The target is a carboxypeptidase regulatory-like domain-containing protein from Bordetella, and the sequence used here may represent just one domain of it. The binder is a nanobody, the single variable domain of a heavy-chain antibody.

Target sequence: MSSRFHQAKLACVAVAMLVASGAAWSQDGKPEVRTLGAISYVSGGVGHEEVTYMRSISSQYNLQLLFALSDGGAYVSDVDVRIKSESGQELMAVKSDGPMFYAKLPAGTYEVTATYGGKPQTRKATVADKGAASMKFSWAGPT

Starting nanobody: DVQLQASGGGSVQAGGSLRLSCVASQNLDDFFELGWYRQVPGSQRERVALIFAQFTFYAGSVEGRFTISRDNAKNSIYLQMNNLKPEDSAVYYCRAVLKKVYWGQGTQVTVSS

Predicted starting complex, target first:
């Protein structure tokens, strides 16, 4: 199912990508890489297969985020991710599909805000063309 | 079934170091989470360190002193413990998660003041 399948899926997904949700199904359990301006990003990590896939592609992304509850809590999804340039220009505002969120950014310093349960956390990330800035965002679990 | 065999515990003076090892019966990449927990008698097991994909986490009480690592060729995870304190005395268990949770048999760490 390797070369011919992924090319055929890409061709079918290209037609269905304008329908967005349908494209995700044609790639069955694999997080879809998306593009917004100069940024490519991907989110996933819901279940073992997605974690394995995300790990396998992590070297392609210079920003790598992980979302969890504090003190050994669960990994969380549906995190609002907002990335601003150092000058304050908003470059993206998207919702994570899983607890792992990767982005490929031009080298530079960015303000990354992750919001879960209405609680924002903001950190600066400095990324280079090589390597990755990895960071985790944690929130207190429910009481 | 998955088996985990922990070793490397022992007695050490405060300020000393120990390295724990845990050998899994299969490839470490099969697991989405690997880690070390510890337990003193009468308490719940508490998380010490874990690996999730390329990420690592540490309990606040050990951060900066302990390092978790893995060697896929040896199917092994390690816990390097530096600057040990009497409060670190416990039975240390390795843990791996696949479809269910697997535990090693434990290895005793005793730190004398």
């Amino acid at each position: 199912m390797s070369s011919r399948f992924h090319q055929a899926k890409l061709a079918c997904v290209a037609v269905a990508m304008l329908v967005a949700s349908g494209a995700a199904w044609s790639q069955d359990g694999k997080p879809e890489v998306r593009t917004l301006g100069a940024i490519s990003y991907v989110s996933g990590g819901v279940g073992h297969e997605e974690v394995t896939y995300m790990r396998s592609i992590s070297s392609q992304y210079n920003l790598q985020l992980l979302f969890a509850l504090s003190d050994g809590g669960a990994y969380v999804s549906d995190v609002d991710v907002r990335i601003k340039s150092e000058s304050g220009q908003e470059l993206m505002a998207v919702k994570s599909d899983g607890p792992m969120f990767y982005a490929k950014l031009p080298a530079g310093t960015y303000e990354v805000t992750a919001t879960y349960g209405g609680k924002p956390q903001t950190r600066k990330a400095t990324v280079a063309d090589k390597g990755a800035a990895s960071m985790k965002f944690s929130w207190a679990g429910p009481t | 079934d998955v088996q985990l065999q922990a070793s490397g515990g022992g007695s050490v003076q405060a300020g000393g170091s120990l390295r724990l090892s845990c050998v899994a019966s299969q490839n470490l990449d099969d697991f989405f989470e690997l880690g070390w927990y510890r337990q003193v008698p009468g308490s719940q097991r508490e998380r010490v360190a874990l690996i999730f994909a390329q990420f690592t986490f540490y309990a606040g009480s050990v951060e900066g002193r302990f390092t978790i690592s893995r060697d896929n060729a040896k199917n092994s995870i390690y816990l390097q413990m530096n600057n040990l304190k009497p409060e670190d005395s416990a039975v240390y268990y390795c843990r791996a998660v696949l479809k269910k949770v697997y535990w090693g048999q434990g290895t005793q760490v005793t730190v004398s003041s």

The site on the target spans three kinds of structure. H48, V51 and R55 are helical. Strands supply Q64, L65, L66 and A68, along with M100, Y102, S134, M135 and K136, while G72, G73 and Y75 lie in loops. Both chains are numbered sequentially, so the nanobody positions do not follow an antibody numbering scheme. All the structures and binding effects described here were predicted by computer, and none was measured at the bench.

In the starting model, the nanobody's CDR1 loop met the target helix. Its D29 formed a salt bridge with target R55, its F32 lay against target H48 and V51, and its E33 reached over to hydrogen bond with target Y75. CDR2 contributed F52, A53, Q54, F55 and F57, mostly along the target's strands. Each variant was compared with the parent sequence, meaning the best design up to that point, and every substitution was in the nanobody.

F52→I + L98→A was predicted to bind worse than the starting nanobody. In the parent, F52 of CDR2 rested among target V51, L66, Y75 and M100, a largely hydrophobic group, whereas L98 in CDR3 only grazed target H48. Isoleucine is also hydrophobic, but it is smaller and branches close to the backbone, so it may have filled the space less well than a flat ring. The variant could not be placed reliably on the target, leaving its contacts unknown.

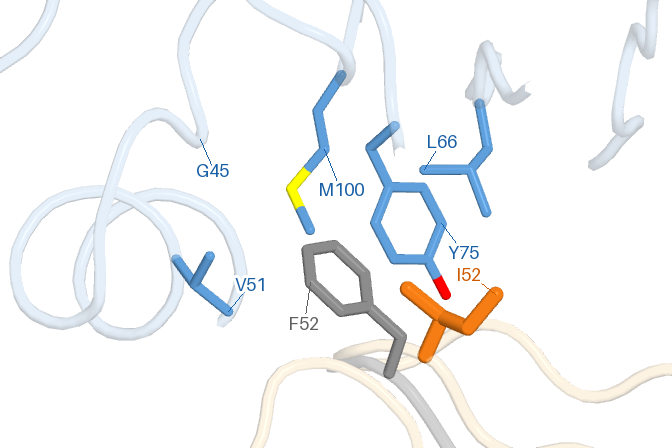
F52→I beside target V51, L66, Y75 and M100, with the old side chain in gray, the new one in orange and target residues in blue. Dashes in these pictures mark polar contacts in a single prediction; a bond that most other predictions lack is treated as absent in the text.

The predicted binding of F55→L + T56→D, both in CDR2, was far worse. The nanobody's F55 had covered target Q64, L65, L66 and S134, while T56 had no consistent partner. Leucine offers less surface to lay across strands, and aspartate added a charge next door. Either could have mattered, and no dependable model of the complex emerged to separate them.

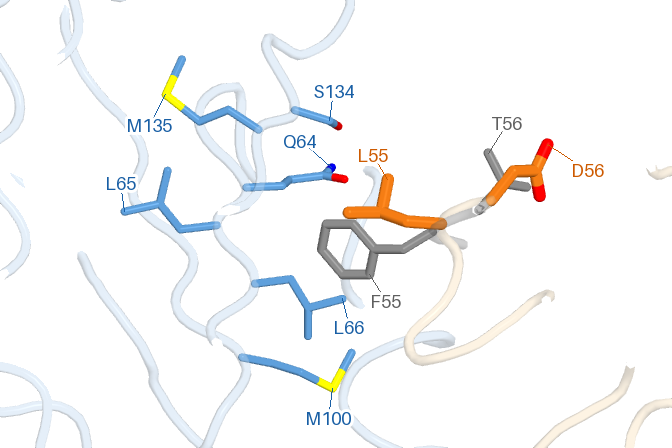
F55→L + T56→D overlaid on the parent's pose, near target Q64, L65, L66 and S134.

With F55→W + F57→V, the prediction was for worse binding and the binding mode was uncertain. Tryptophan enlarged the ring facing the target's strands, while valine removed the CDR2 ring that had touched target L66 and K136. An aromatic ring can lie along the hydrocarbon stem of a lysine, which a short valine would struggle to reach, though this pair alone could not show which change was costly.

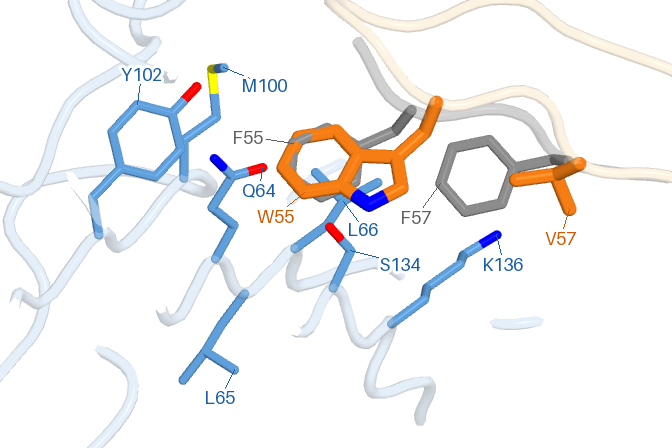
F55→W + F57→V with target residues including Q64, L66, S134 and K136.

F52→S + Q54→H was also expected to bind worse. Serine left a small polar group where a ring had met the hydrophobic patch around target L66 and M100. The nanobody's Q54 had hydrogen bonded to target Q64 and Y102, and histidine, being more rigid, may not reproduce that geometry. These remain inferences, since the variant found no clear placement.

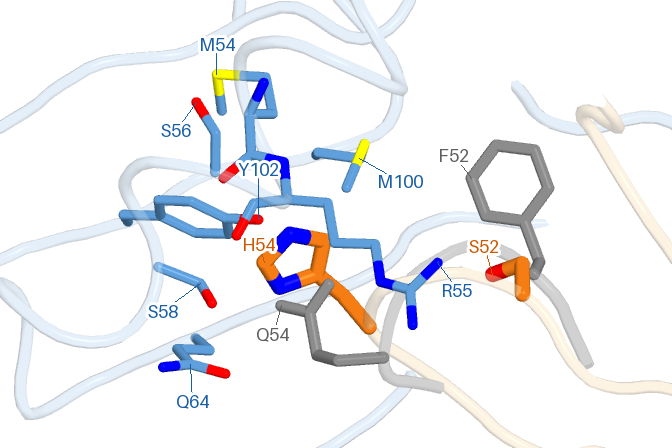
Q54→H + F52→S overlaid on the parent's pose, with target R55, Q64, M100 and Y102 among the residues drawn.

For F55→Y + L98→G, modelled binding came out worse, again without a trustworthy complex. Tyrosine kept the ring that had faced target Q64 through L66 but added a hydroxyl, which is costly to bury without a partner. Glycine removed a side chain that had only skimmed target H48, and may have loosened CDR3. The old contacts did not settle which mattered.

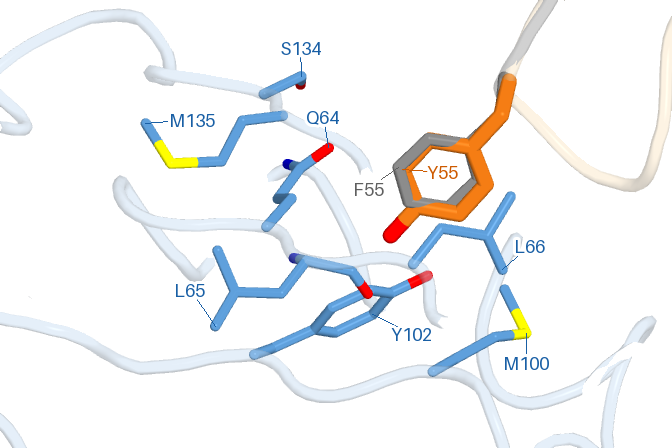
F55→Y overlaid on the parent's pose, beside target Q64, L65, L66 and S134.

F32→W + Y58→W was predicted to bind far worse. The nanobody's F32 had fitted against target H48 and V51, and the double ring of tryptophan may have been too bulky there. Y58 in CDR2 had no lasting target contact, so any effect from it might have come through the nanobody's own structure. The new arrangement was too uncertain to inspect.

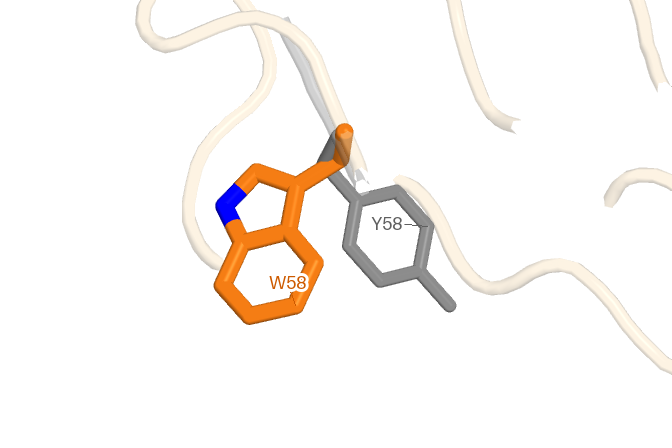
Y58→W overlaid on the parent's pose, with no target residue close enough to be drawn.

Far worse binding was computed for E33→Y + F55→I. The pair replaced the carboxylate that had hydrogen bonded to target Y75 and the ring that had covered the strand around target L65. With no reliable complex to examine, a plausible reading is that disturbing two separate anchors left too little to hold the nanobody in place.

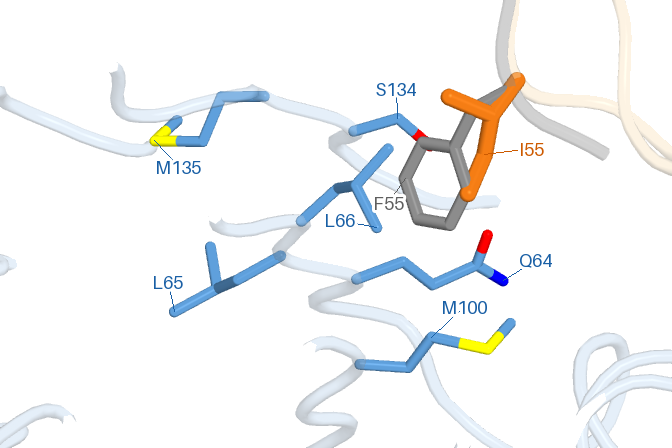
F55→I overlaid on the parent's pose, near target Q64, L65, L66 and S134.

E33→V + F55→V likewise gave a far worse binding prediction and no settled orientation. A valine side chain cannot hydrogen bond to target Y75, and it would cover little of the strand surface that the nanobody's F55 had occupied. Leucine, isoleucine and valine at position 55 had now all appeared in strongly disfavored variants, although always with a second substitution.

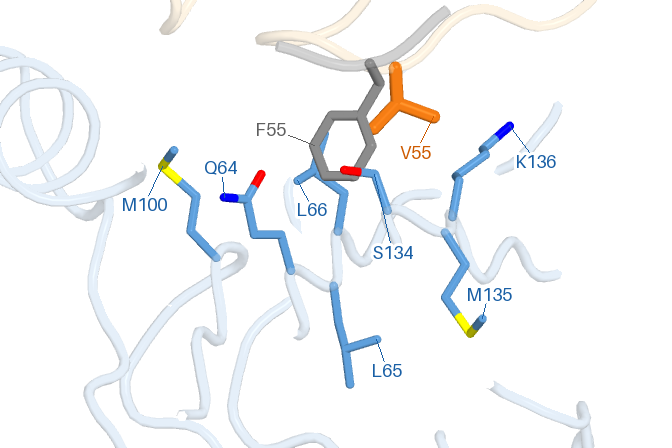
F55→V with target Q64, L65, L66 and S134 among the residues drawn.

D30→E + F52→L was predicted to bind worse. D30 in CDR1 had made only glancing contact with target H48, and glutamate preserved its charge. That makes the loss of the ring between target V51, L66, Y75 and M100 the likelier cause, although the variant yielded no firm model with which to check.

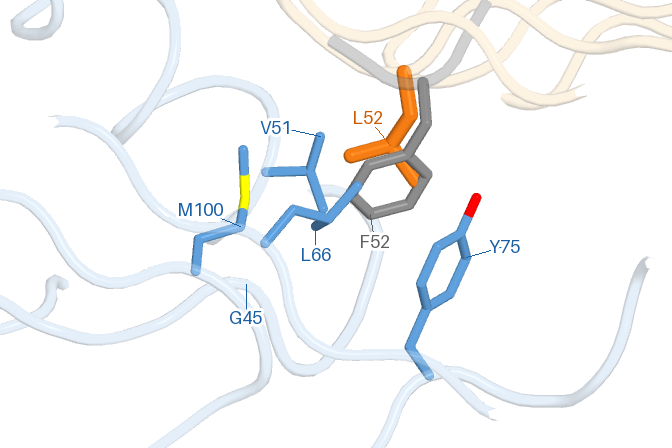
F52→L beside target V51, L66, Y75 and M100.

L50→W + A53→L, both in CDR2, was predicted to bind better. The nanobody's L50 had scarcely reached target Y75, whereas W50 hydrogen bonded to it and lay against target G72. Tryptophan suits such a spot, since its ring NH can donate a hydrogen bond and its flat face can approach a glycine closely. A53 had touched only target R55, and the longer L53 also reached target V51 and M100.

The nanobody shifted as well. Its Q54 lost the hydrogen bond to target Y102 and gained one to S134, and its F55 moved from target Q64 and L65 toward M135 and K136. Both substitutions added contacts, so neither could take sole credit, and both went into the new parent sequence.

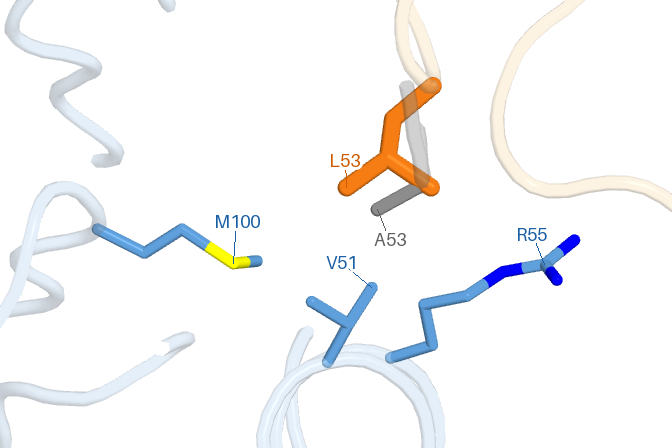
A53→L with target V51, R55 and M100.

Against that parent, F32→Y + W50→L was expected to bind far worse. Tyrosine added a hydroxyl to the ring beside target H48 and V51, and leucine took away the tryptophan that had engaged target G72 and Y75. The reversal at position 50 seemed the more obvious loss, but the complex was too poorly defined to confirm it.

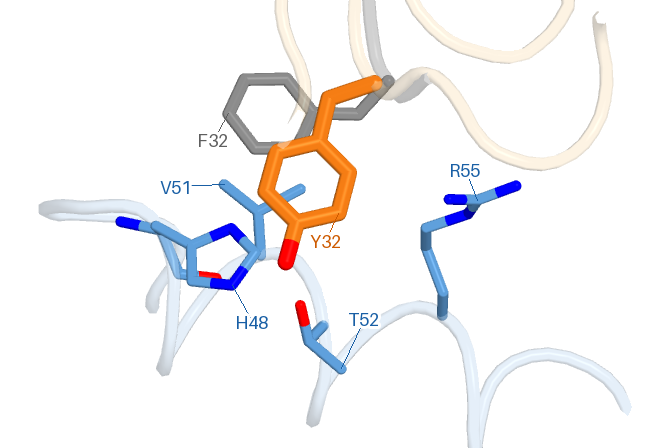
F32→Y overlaid on the parent's pose, near target H48, V51, T52 and R55.

The prediction for E33→Q + F57→D was also far worse binding, with no convincing placement. Glutamine could in principle still hydrogen bond to target Y75, though without the charge of glutamate. Aspartate was the more drastic change, because the nanobody's F57 now lay against target L66, A68, Y75 and K136, a mostly nonpolar surface likely to suit a ring better than a carboxylate.

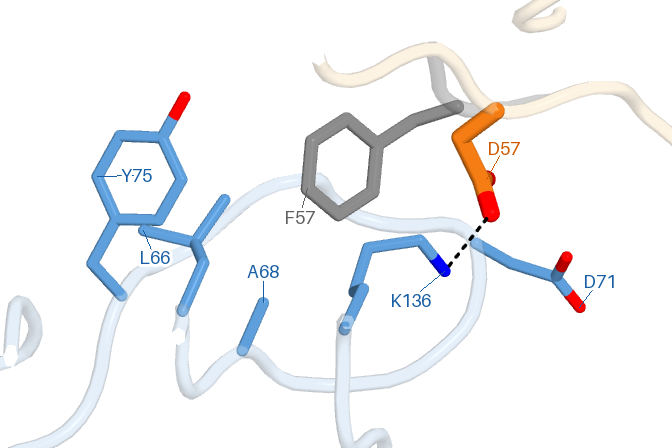
F57→D with target L66, A68, D71, Y75 and K136.

F32→Y + F55→W was modelled to bind better. The nanobody's Y32 kept the contacts with target H48 and V51 and added a hydrogen bond to H48. Its W55 retained target L66, S134, M135 and K136, recovered Q64 and L65, and hydrogen bonded to the backbone of M135. The larger ring apparently spanned both stretches of strand.

Each substitution had earlier appeared in a variant with worse predicted binding, paired with W50→L or F57→V. Those partners, or the different parent in the case of F55→W, may explain the contrast. Y32 and W55 were both carried into the parent sequence.

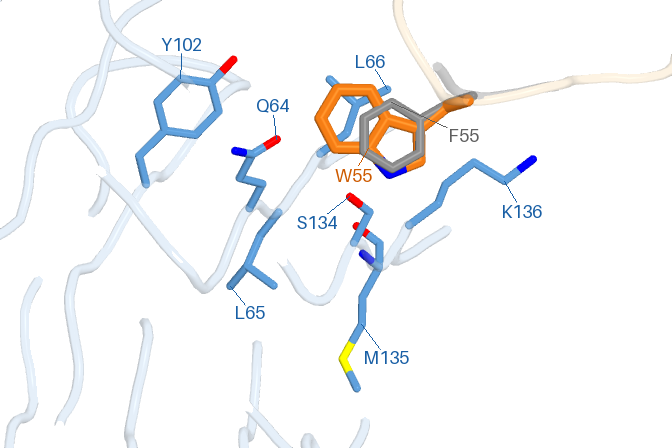
F55→W with target Q64, L65, L66, S134, M135 and K136.

D29→L + W55→L was predicted to bind far worse and could not be positioned with confidence. By now the nanobody's D29 hydrogen bonded to target R55 through a backbone contact, which leucine might preserve, although the negative charge near that arginine was gone. At position 55, leucine could offer neither the breadth of tryptophan nor its ring NH, consistent with the earlier aliphatic replacements.

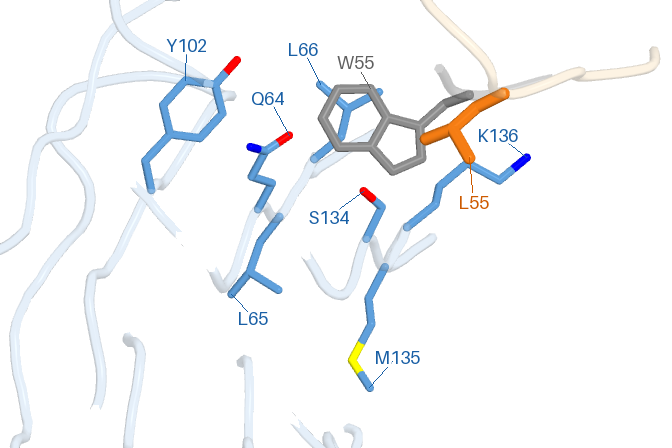
W55→L overlaid on the parent's pose, near target Q64, L66, S134, M135 and K136.

Better binding was predicted for L98→G + K99→R in CDR3. The nanobody's G98 kept the backbone hydrogen bond that L98 had been making to target H48, while R99 only brushed that histidine where K99 had rested against it. These contacts did not explain the gain. The pair joined the parent sequence, and the result suggested that glycine at position 98 was not harmful in every setting.

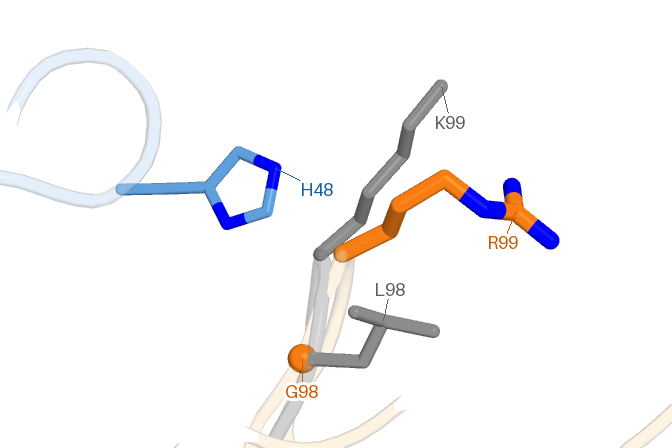
L98→G + K99→R beside target H48.

F31→D + Y32→D, both in CDR1, was computed to bind far worse. The nanobody's F31 had made a backbone hydrogen bond to target R55, and D31 instead leaned against R55 and hydrogen bonded to target T52. D32 lost the tyrosine's contact with target V51 and hardly reached H48.

The nanobody's D30 gained a salt bridge with target R55, but its D29 and G98 lost their backbone hydrogen bonds and its F57 left target A68. The new polar contacts apparently did not repay these losses, and crowding more acids into an already acidic loop may have added strain.

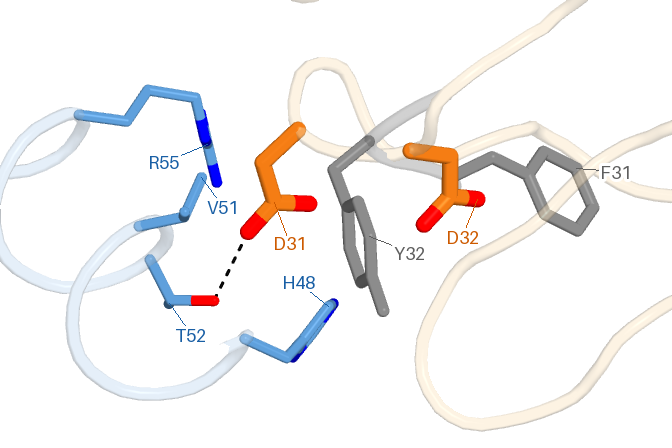
F31→D + Y32→D with target H48, V51, T52 and R55, the old nanobody overlaid on the new pose.

With F31→I + F52→Y, predicted binding was worse. The nanobody's I31 lacked the backbone hydrogen bond to target R55 and barely reached it. Y52 still touched target L66 and Y75 but no longer V51 or M100, perhaps because its hydroxyl fitted poorly in a spot that suited phenylalanine. Elsewhere, the nanobody's L53 picked up target V51 and its R99 settled against H48, while G98 lost its hydrogen bond to that histidine.

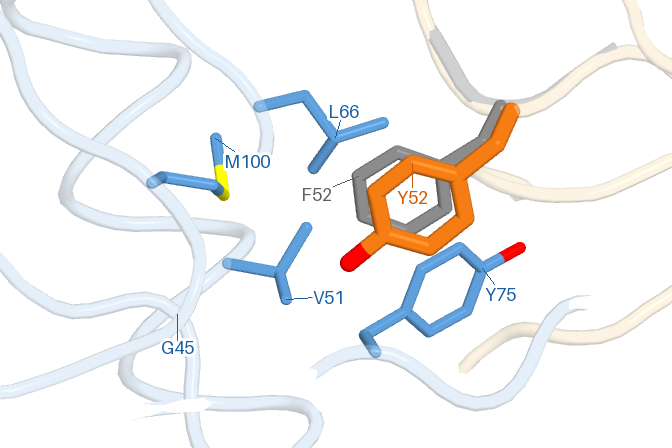
F52→Y beside target V51, L66, Y75 and M100.

W50→L + F57→D was predicted to bind worse. The nanobody's W50 had covered target G72 and G73 and hydrogen bonded to Y75, and leucine kept only a faint contact with Y75. D57 formed a salt bridge with target K136 but gave up the ring's contacts with L66, A68 and Y75. Nearby, the nanobody's Q54 and W55 lost packing against target S134 and M135, respectively, and its T56 lost a backbone hydrogen bond to K136. The salt bridge seemingly could not replace so much close contact.

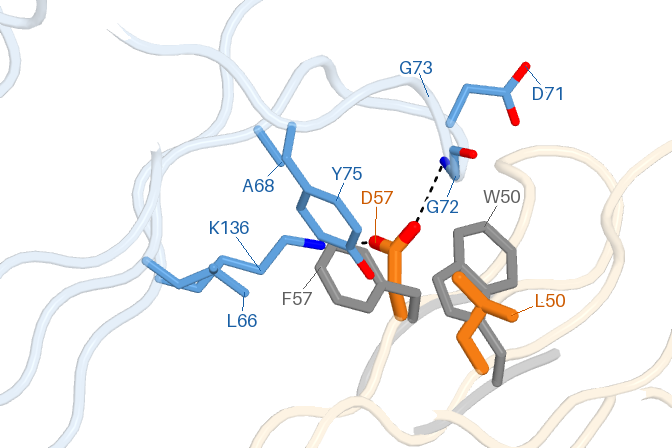
F57→D + W50→L with target L66, A68, G72, G73, Y75 and K136.

The best design overall carried F32→Y + L50→W + A53→L + F55→W + L98→G + K99→R. It was predicted to bind far better than the starting nanobody, with moderate confidence in the modelled interface.

Final nanobody: DVQLQASGGGSVQAGGSLRLSCVASQNLDDFYELGWYRQVPGSQRERVAWIFLQWTFYAGSVEGRFTISRDNAKNSIYLQMNNLKPEDSAVYYCRAVGRKVYWGQGTQVTVSS

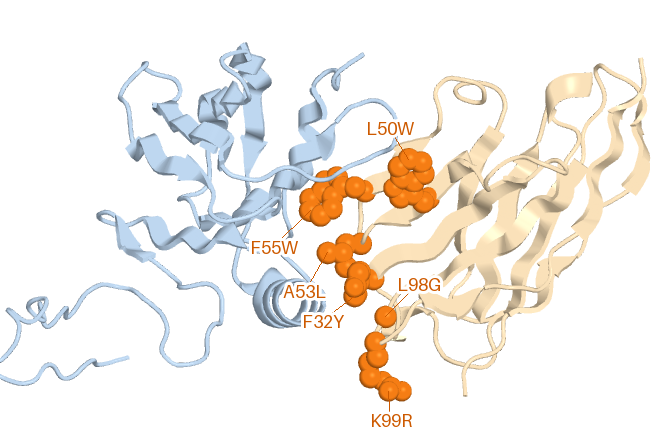
The whole final complex, with the target in pale blue, the nanobody in pale orange and side chains that differ from the start as orange spheres.

Because substitutions came in pairs, the lessons rest on patterns across variants. The predictions favored an aromatic-rich CDR2, with tryptophan at 50 against the target's G72, G73 and Y75, and phenylalanine at 52 among its V51, L66, Y75 and M100. They also favored leucine at 53 beside target R55 and M100, tryptophan at 55 across the strands and bonded to the M135 backbone, and phenylalanine at 57 between target L66 and K136.

Around that core, the favored design kept Q54 for hydrogen bonds to target Q64 and S134, and E33 for one to target Y75. It placed tyrosine at 32 against target H48 and V51, although the tyrosine's hydrogen bond to H48 did not persist. Nanobody positions 29, 31, 56 and 98 contributed backbone hydrogen bonds, so loop shape probably mattered too. The predictions disfavored variants that replaced F52 or E33, put an aliphatic side chain at 55, shrank W50 or F57, or traded rings for acids, even when a new salt bridge formed.